# An antibody Fv against a bacterial large polyvalent protein associated domain-containing protein

Target sequence: MLKLEIKMDEKKIAADQKYQVESIYQAVEQAFSRYGLNKAQQPDGTLCFTGNGNPKDYGAFGCIITSLREKVWFMEYVTKWVWYNSDDGENEEDFAVEDVLYHYTKRLSVA

Starting Fv, with heavy chain (HC) and light chain (LC) each numbered sequentially: VH: QITLKESGPTLVKPTQTLTLTCTVSGFSLNNADVHWIRQPPGKALEWLGVIFFNGGTAYNAAFMSRLTITKDNSKNQVVLTMNNMDPVDTATYYCARSRFITGPLVYWGQGTLVTVSS VL: DIQMTQSPSSLSASVGDRVTITCKASQDVDYDLAWYQQKPGKAPKLLIYDTSSRHTGVPDRFSGSGYGTDFTFTISSLQPEDIATYFCQQNESLPWTFGQGTKLEIK

The two are predicted to dock like this:
Amino acid sequence: MLKLEIKMDEKKIAADQKYQVESIYQAVEQAFSRYGLNKAQQPDGTLCFTGNGNPKDYGAFGCIITSLREKVWFMEYVTKWVWYNSDDGENEEDFAVEDVLYHYTKRLSVA
Amino acid sequence: QITLKESGPTLVKPTQTLTLTCTVSGFSLNNADVHWIRQPPGKALEWLGVIFFNGGTAYNAAFMSRLTITKDNSKNQVVLTMNNMDPVDTATYYCARSRFITGPLVYWGQGTLVTVSS
Amino acid sequence: DIQMTQSPSSLSASVGDRVTITCKASQDVDYDLAWYQQKPGKAPKLLIYDTSSRHTGVPDRFSGSGYGTDFTFTISSLQPEDIATYFCQQNESLPWTFGQGTKLEIK
């Protein structure tokens, strides 16, 4: 199973007043909608996008990550951005989990 | 369990073509990029090239004219073909898999020594 | 191509010593630098990625730091099982390139 978790800093978005919180999450969700990926939301507000076993899912996630990396509004407000690949994990190895936010910014994703 | 294993000839004569096969297990080649790396005895590792999840390739320019990497996703095989072998190409050849975003090589095959000699 | 130059090429130290190895890139590689351990007859083993992140199962005596062109790998307290060759690798741009290695021996 391929999974990407995203959480935005809703308090900072609201405080900065450059964008509406709903508009930010709608823009994030639209980045995934064209690829047919499943969406779920955790109780803490974290968005989870998962693959459907489609051979194109891996490339779709790559394109989405690259696109979001280029968005100023995304990079300014993202607090959690974590990649999971259970096909790689026979145990709890680093390959099952990659902190995308840390990779690009050296700031750890916040739970 | 994720594994990669190199197979092919261990002795090749100069000018011959080397063909090595990397057989993978525990993951889909649609969800991975696979690299070939070699190490001449007592020398540094040299990156040869990569085949991406989508079948695209990239090669080290130093080897590009004689190097081809292909794959068959249904057979779990990645194939290295290197033409016009020379004694300086004597090395241990590895296939390895990179991480998705962060890029380093974590899963390595055990390697296969290829000796190029008359 | 980005050249990776390690220092020193070989090193002899006692158990318990702090060991430091440096790696210099010919061009900016941001944080895209990894450190590997290789024992004779074995494939390389990843220790550090993204400059300072330890791979799963790697003891905390191994650490890395740096940015851009200058990187440092440290073993805080050398153990007998740490006898190996260590090398850096940049993964900022293709072709990926490796340092020539530092052979570490116990006195």

All structures and binding outcomes described here are computed predictions, not measurements.

## Trial 1: HC G26I and LC Y49H

With HC G26I and LC Y49H, the design ranks about level with the starting Fv, which remains the parent. HC position 26 only grazes target D87 with either residue, and LC framework position 49 has no steady contact before or after. Losses elsewhere, including the salt bridge from LC D50 to target K106, carry no evident net cost.

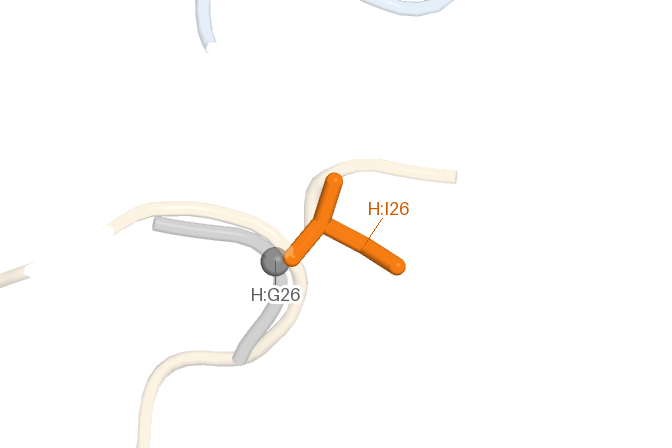
HC G26I, with the old side chain gray and the new one orange; target residues, blue in close-ups, are too distant to appear here. These views use one predicted model apiece and draw its polar contacts as dashes; the text goes by what most predictions agree on, which may be fewer bonds.

## Trial 2: HC R97Y/F100L and LC Y31L/Y49T

Predicted affinity falls sharply with HC R97Y/F100L and LC Y31L/Y49T. In the parent, HC R97 forms a salt bridge with target D88, HC F100 nestles among target Y58, F61, G62 and W83, and LC Y31 rests against target K106. The variant cannot be placed reliably. Losing a charge pair and aromatic packing may be responsible, but no swap is isolated.

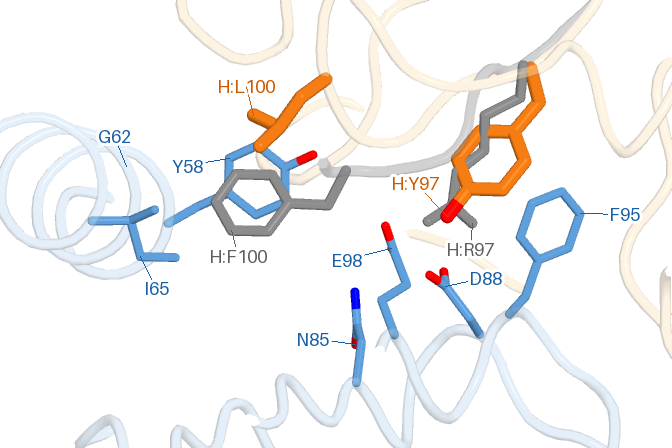
HC R97Y/F100L laid onto the parent's pose, with target residues including Y58, G62 and D88.

## Trial 3: HC A32P and LC Y49L

The pair HC A32P and LC Y49L ranks far lower. Its binding mode is uncertain, and the old contacts do not explain the drop: HC A32 merely brushes target Y58, and LC Y49 has no steady partner. Proline might distort the CDR-H1 backbone.

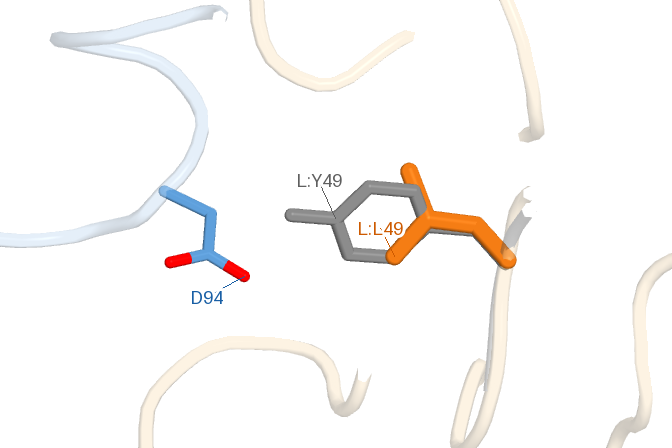
LC Y49L laid onto the parent's pose, near target D94.

## Trial 4: HC R99W

On its own, HC R99W is predicted to diminish binding greatly. The parent's arginine, in CDR-H3, lies against target F95 and E98 and hydrogen-bonds to the backbone of target V97. The variant finds no dependable orientation, suggesting that in this parent a rigid indole is a poor substitute for a flexible cation.

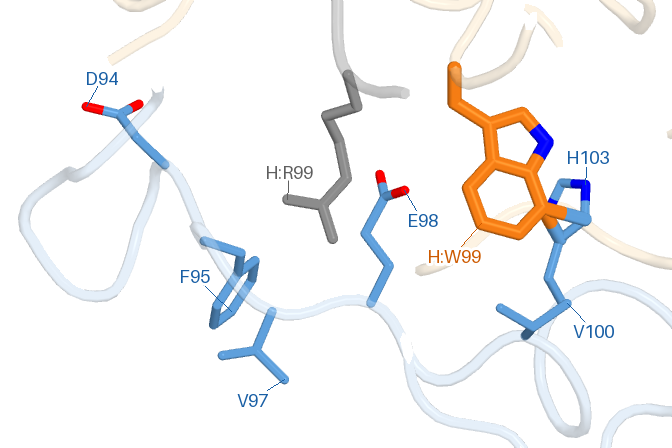
HC R99W with target residues including F95, V97 and E98.

## Trial 5: LC S52D

The swap LC S52D ranks better and gives a new parent. Aspartate at this CDR-L2 position keeps serine's hydrogen bond to target Y102, adds packing against that tyrosine, and forms a salt bridge with target K106. The charge pair is a likely source of the gain. Contacts also change elsewhere: HC F27 and R97 engage target D87, while HC N31 loses its hydrogen bond there and HC R99 and V106 leave target F95.

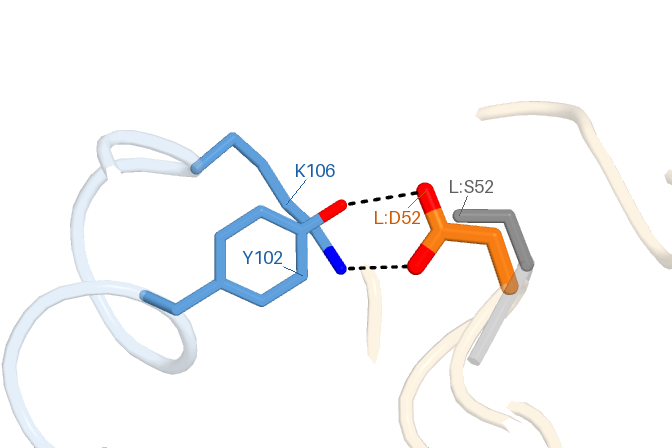
LC S52D beside target Y102 and K106.

## Trial 6: HC R99Y

Predicted affinity holds roughly steady with HC R99Y, and the swap is not kept. Tyrosine lies against target E98 as arginine does, so a positive charge seems unnecessary here. Nearby, HC R97 loses its salt bridge to target D88 without an apparent net penalty.

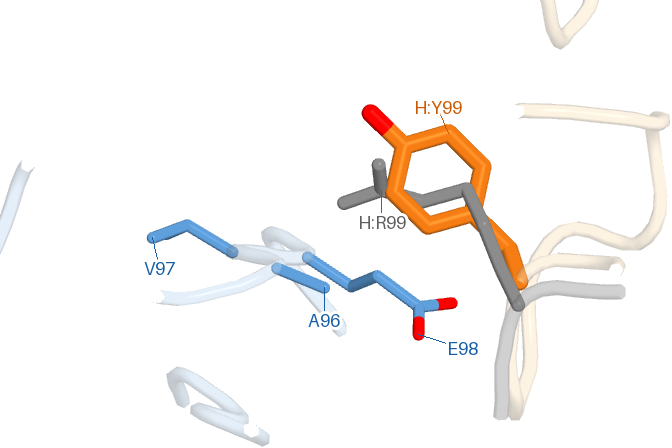
HC R99Y beside target A96, V97 and E98.

## Trial 7: HC F53L/R99Y/I101H and LC D52F

The variant with HC F53L/R99Y/I101H and LC D52F is expected to be a much weaker binder. Its placement is unresolved, leaving only the parent's contacts as a guide. HC F53 covers target Y58 and G59, HC I101 meets target I65, V100 and H103, and LC D52 pairs with target K106. Since HC R99Y alone is neutral, suspicion falls on the other swaps, which remove a ring, put a polar group in a largely nonpolar site and erase a charge.

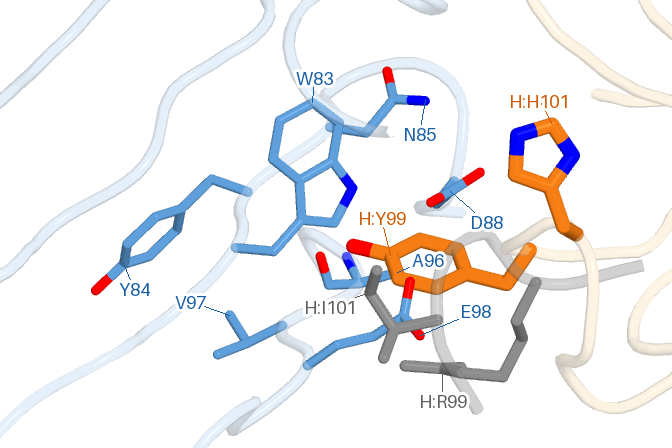
HC R99Y/I101H laid onto the parent's pose, with target residues including W83, A96 and E98.

## Trial 8: HC R97T/F100R

HC R97T/F100R ranks far worse than the parent. No reliable complex emerges. Threonine cannot reproduce the salt bridge to target D88, and arginine brings a charge to the aromatic pocket of target Y58, F61 and W83. Burying that charge is probably costly, although the two effects cannot be separated.

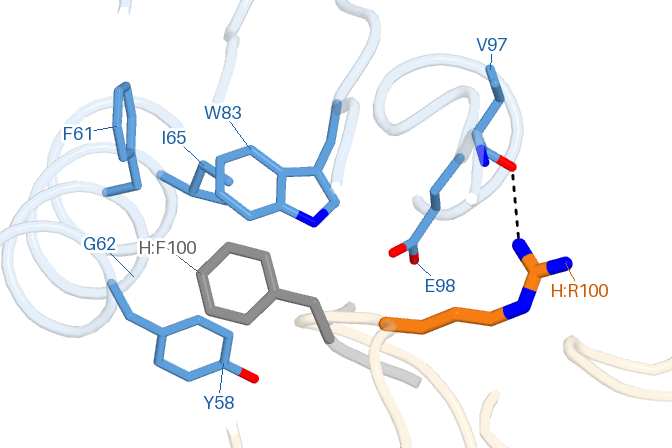
HC F100R with target residues including Y58, F61, G62 and W83.

## Trial 9: HC F53H/R99W

Predicted affinity rises with HC F53H/R99W, and both swaps pass into the parent. Histidine in CDR-H2 preserves the packing against target Y58 and G59, while tryptophan keeps the contact with target E98 and extends to A96. HC I101 gains a backbone hydrogen bond to target H103 and loses touch with target I65.

The broad indole may help by covering more of the target's strand, yet the same swap ranks far lower in trial 4. Its effect evidently depends on context, here HC H53, LC D52 or both, and the contacts do not show why.

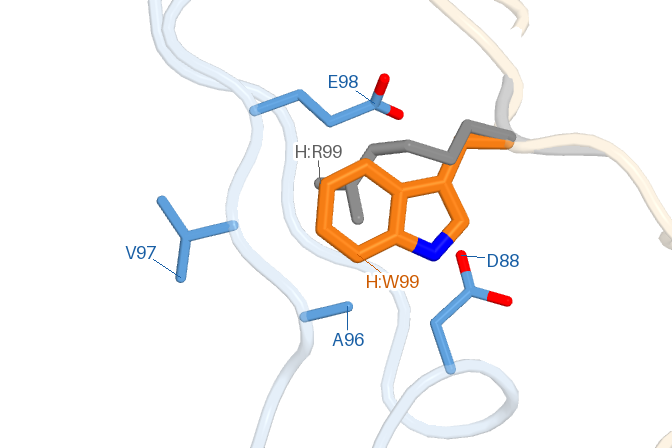
HC R99W beside target D88, A96, V97 and E98.

## Trial 10: HC V34I/H53F/W99R and LC D52S

Combining HC V34I/H53F/W99R with LC D52S gives a design that ranks lower. This is the starting sequence plus HC V34I, at a position without steady target contact. HC R99 regains its hydrogen bond to the target V97 backbone, and LC D50 takes over the salt bridge to target K106. These apparently do not make up for losing the LC D52 charge and the reach of HC W99 to target A96.

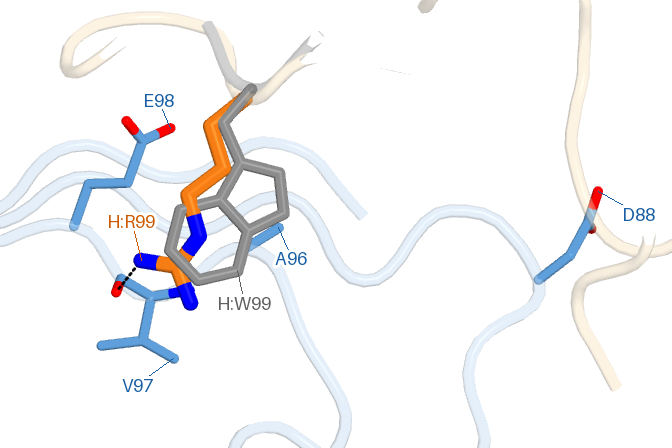
HC W99R beside target D88, A96, V97 and E98.

## Trial 11: HC F27Y/S28N/W99H/I101Y

HC F27Y/S28N/W99H/I101Y is predicted to diminish binding severely. The Fv shifts on the target, the two CDR-H1 residues lose touch with target D87, and HC H99 reaches target E98 but not A96. HC Y101 gives up isoleucine's packing and backbone hydrogen bonds around target E98 and H103, engaging target I65 and Y104 instead. Tyrosine may be too large for the original site.

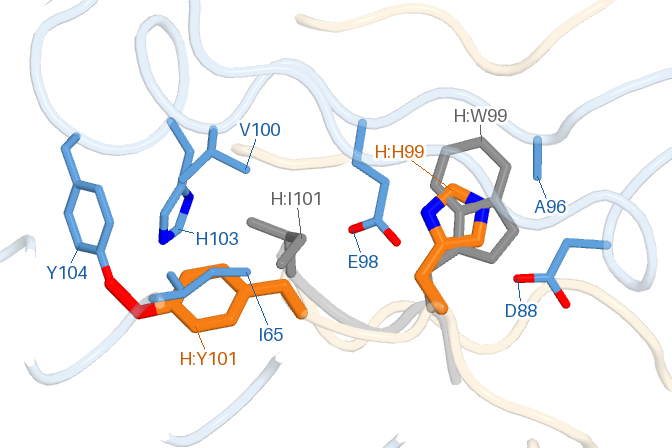
HC W99H/I101Y with target residues including I65, E98, H103 and Y104.

## Trial 12: HC F100I/T102E and LC Y31D/D50T

A much weaker binder is expected from HC F100I/T102E with LC Y31D/D50T. The variant has no trustworthy geometry. In the parent, HC T102 hydrogen-bonds to target E98 through both backbone and side chain, so glutamate there would probably be repelled. The other swaps remove the ring from the aromatic pocket, the tyrosine beside target K106 and the carboxylate that bonds to target H103.

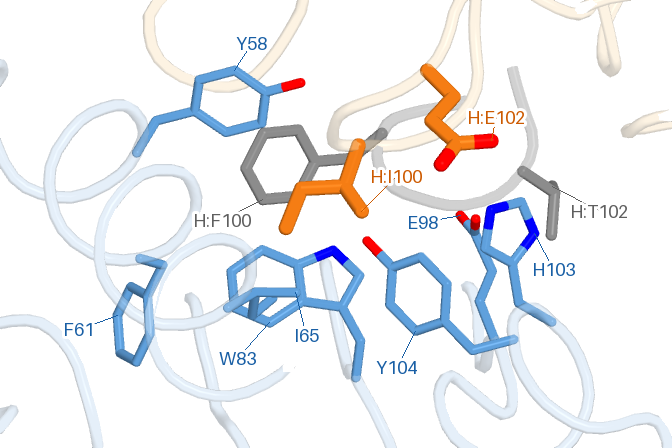
HC F100I/T102E with target residues including F61, W83, E98 and H103.

## Trial 13: HC G26P/F27T/T102N and LC D50K

With HC G26P/F27T/T102N and LC D50K, predicted affinity falls steeply. The new contacts cannot be assigned with confidence. Plausible costs include losing the HC F27 ring against target D87, disturbing the hydrogen bonds from HC T102 to target E98, and setting LC K50 beside the like charge of target K106.

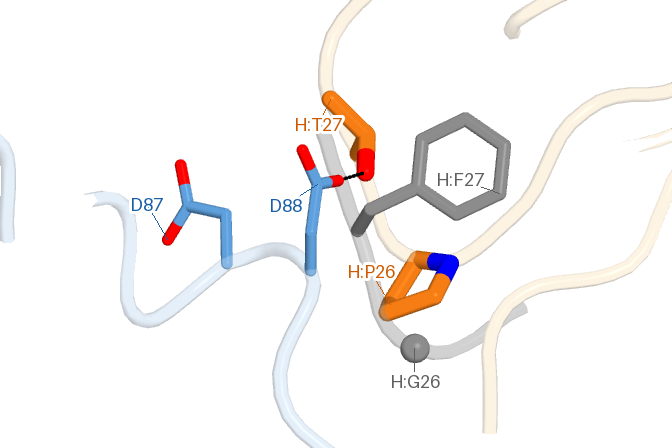
HC G26P/F27T near target D87 and D88.

## Trial 14: HC T102R and LC Y31D

HC T102R together with LC Y31D ranks far worse. Each swap offers an opposite charge to a neighbor, target E98 and K106 respectively, yet no convincing complex forms. The compact hydrogen bonding of threonine, the packing of tyrosine, or both may matter more than nominal charge matching.

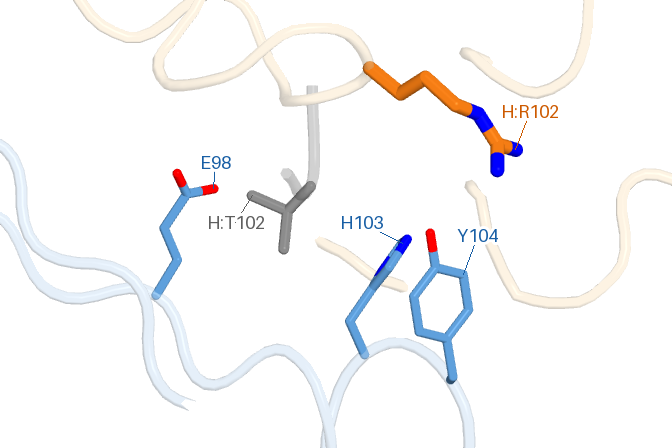
HC T102R laid onto the parent's pose, with target E98, H103 and Y104.

## Trial 15: HC R97H/I101D and LC D50V/S53Y

The swaps HC R97H/I101D and LC D50V/S53Y rank much lower as a set. The orientation is again uncertain. HC I101 in the parent sits among target W83, E98, V100 and H103, where aspartate would face nonpolar groups and a like charge. Losing the HC R97 salt bridge to target D88 and the LC D50 hydrogen bond to target H103 may contribute, as may added bulk near target Y102.

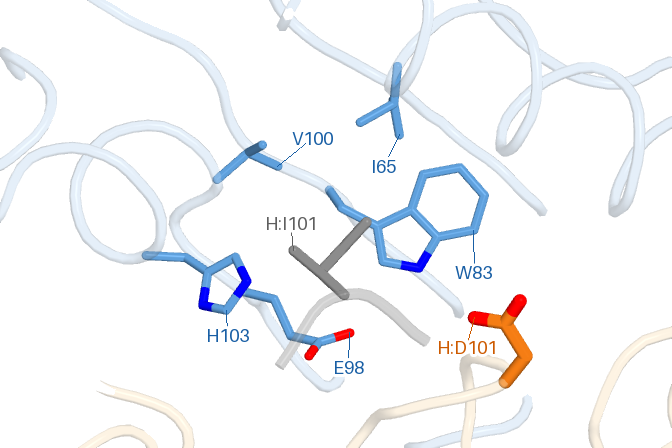
HC I101D laid onto the parent's pose, with target I65, W83, E98, V100 and H103.

## Trial 16: HC V34I/N54D/G56D/I101V

HC V34I/N54D/G56D/I101V is predicted to boost binding, and all four swaps are kept. The smaller HC V101 retains isoleucine's packing partners and its backbone hydrogen bond to target E98, though not the one to target H103. HC positions 34, 54 and 56 make no steady contact before or after, while LC D52 regains packing against target Y102. These contacts do not clearly explain the gain, and no single swap can be credited.

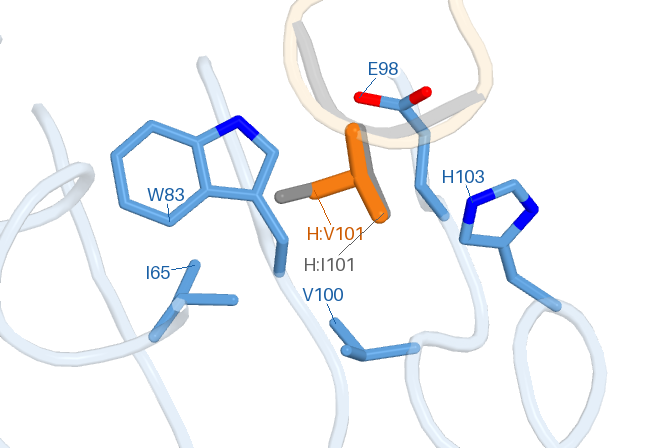
HC I101V among target I65, W83, E98, V100 and H103.

## The resulting design

The best design comes from trial 16 and ranks far higher than the start, with moderate confidence in its predicted interface. It carries HC V34I/F53H/N54D/G56D/R99W/I101V and LC S52D.

Final sequence: VH: QITLKESGPTLVKPTQTLTLTCTVSGFSLNNADIHWIRQPPGKALEWLGVIFHDGDTAYNAAFMSRLTITKDNSKNQVVLTMNNMDPVDTATYYCARSWFVTGPLVYWGQGTLVTVSS VL: DIQMTQSPSSLSASVGDRVTITCKASQDVDYDLAWYQQKPGKAPKLLIYDTDSRHTGVPDRFSGSGYGTDFTFTISSLQPEDIATYFCQQNESLPWTFGQGTKLEIK

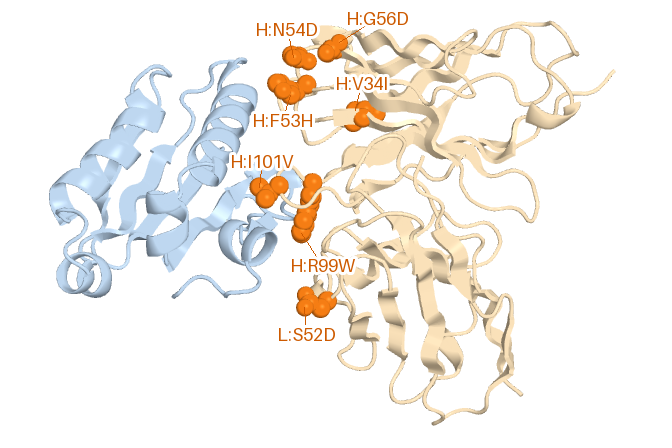
The whole final complex, with the target pale blue, the binder pale orange and side chains that differ from the start as orange spheres.

## What this target wants from a binder

The predictions favor an interface centered on CDR-H3: phenylalanine at HC 100 for the pocket of target Y58, F61, G62 and W83; valine or isoleucine at HC 101 against target V100 and H103; and threonine at HC 102. All three make backbone hydrogen bonds to target E98. HC 99 accepts arginine or tyrosine, while tryptophan is favored only in designs that also carry HC H53 and LC D52.

Around this core, the favored designs keep rings at HC 27, HC 53 and LC 31, against target D87, Y58 and K106 respectively. Aspartates at LC 50 and 52 complement target Y102, H103 and K106, and LC S52D is the one gain traced to a single swap.

The predictions disfavor variants that lose the ring at HC 100, put charged or aromatic residues at HC 101, enlarge HC T102, or replace LC Y31, LC D50 or HC R97, although the HC R97 salt bridge itself appears dispensable. Each of these warnings rests on combined swaps, so the cost at any one position remains an inference.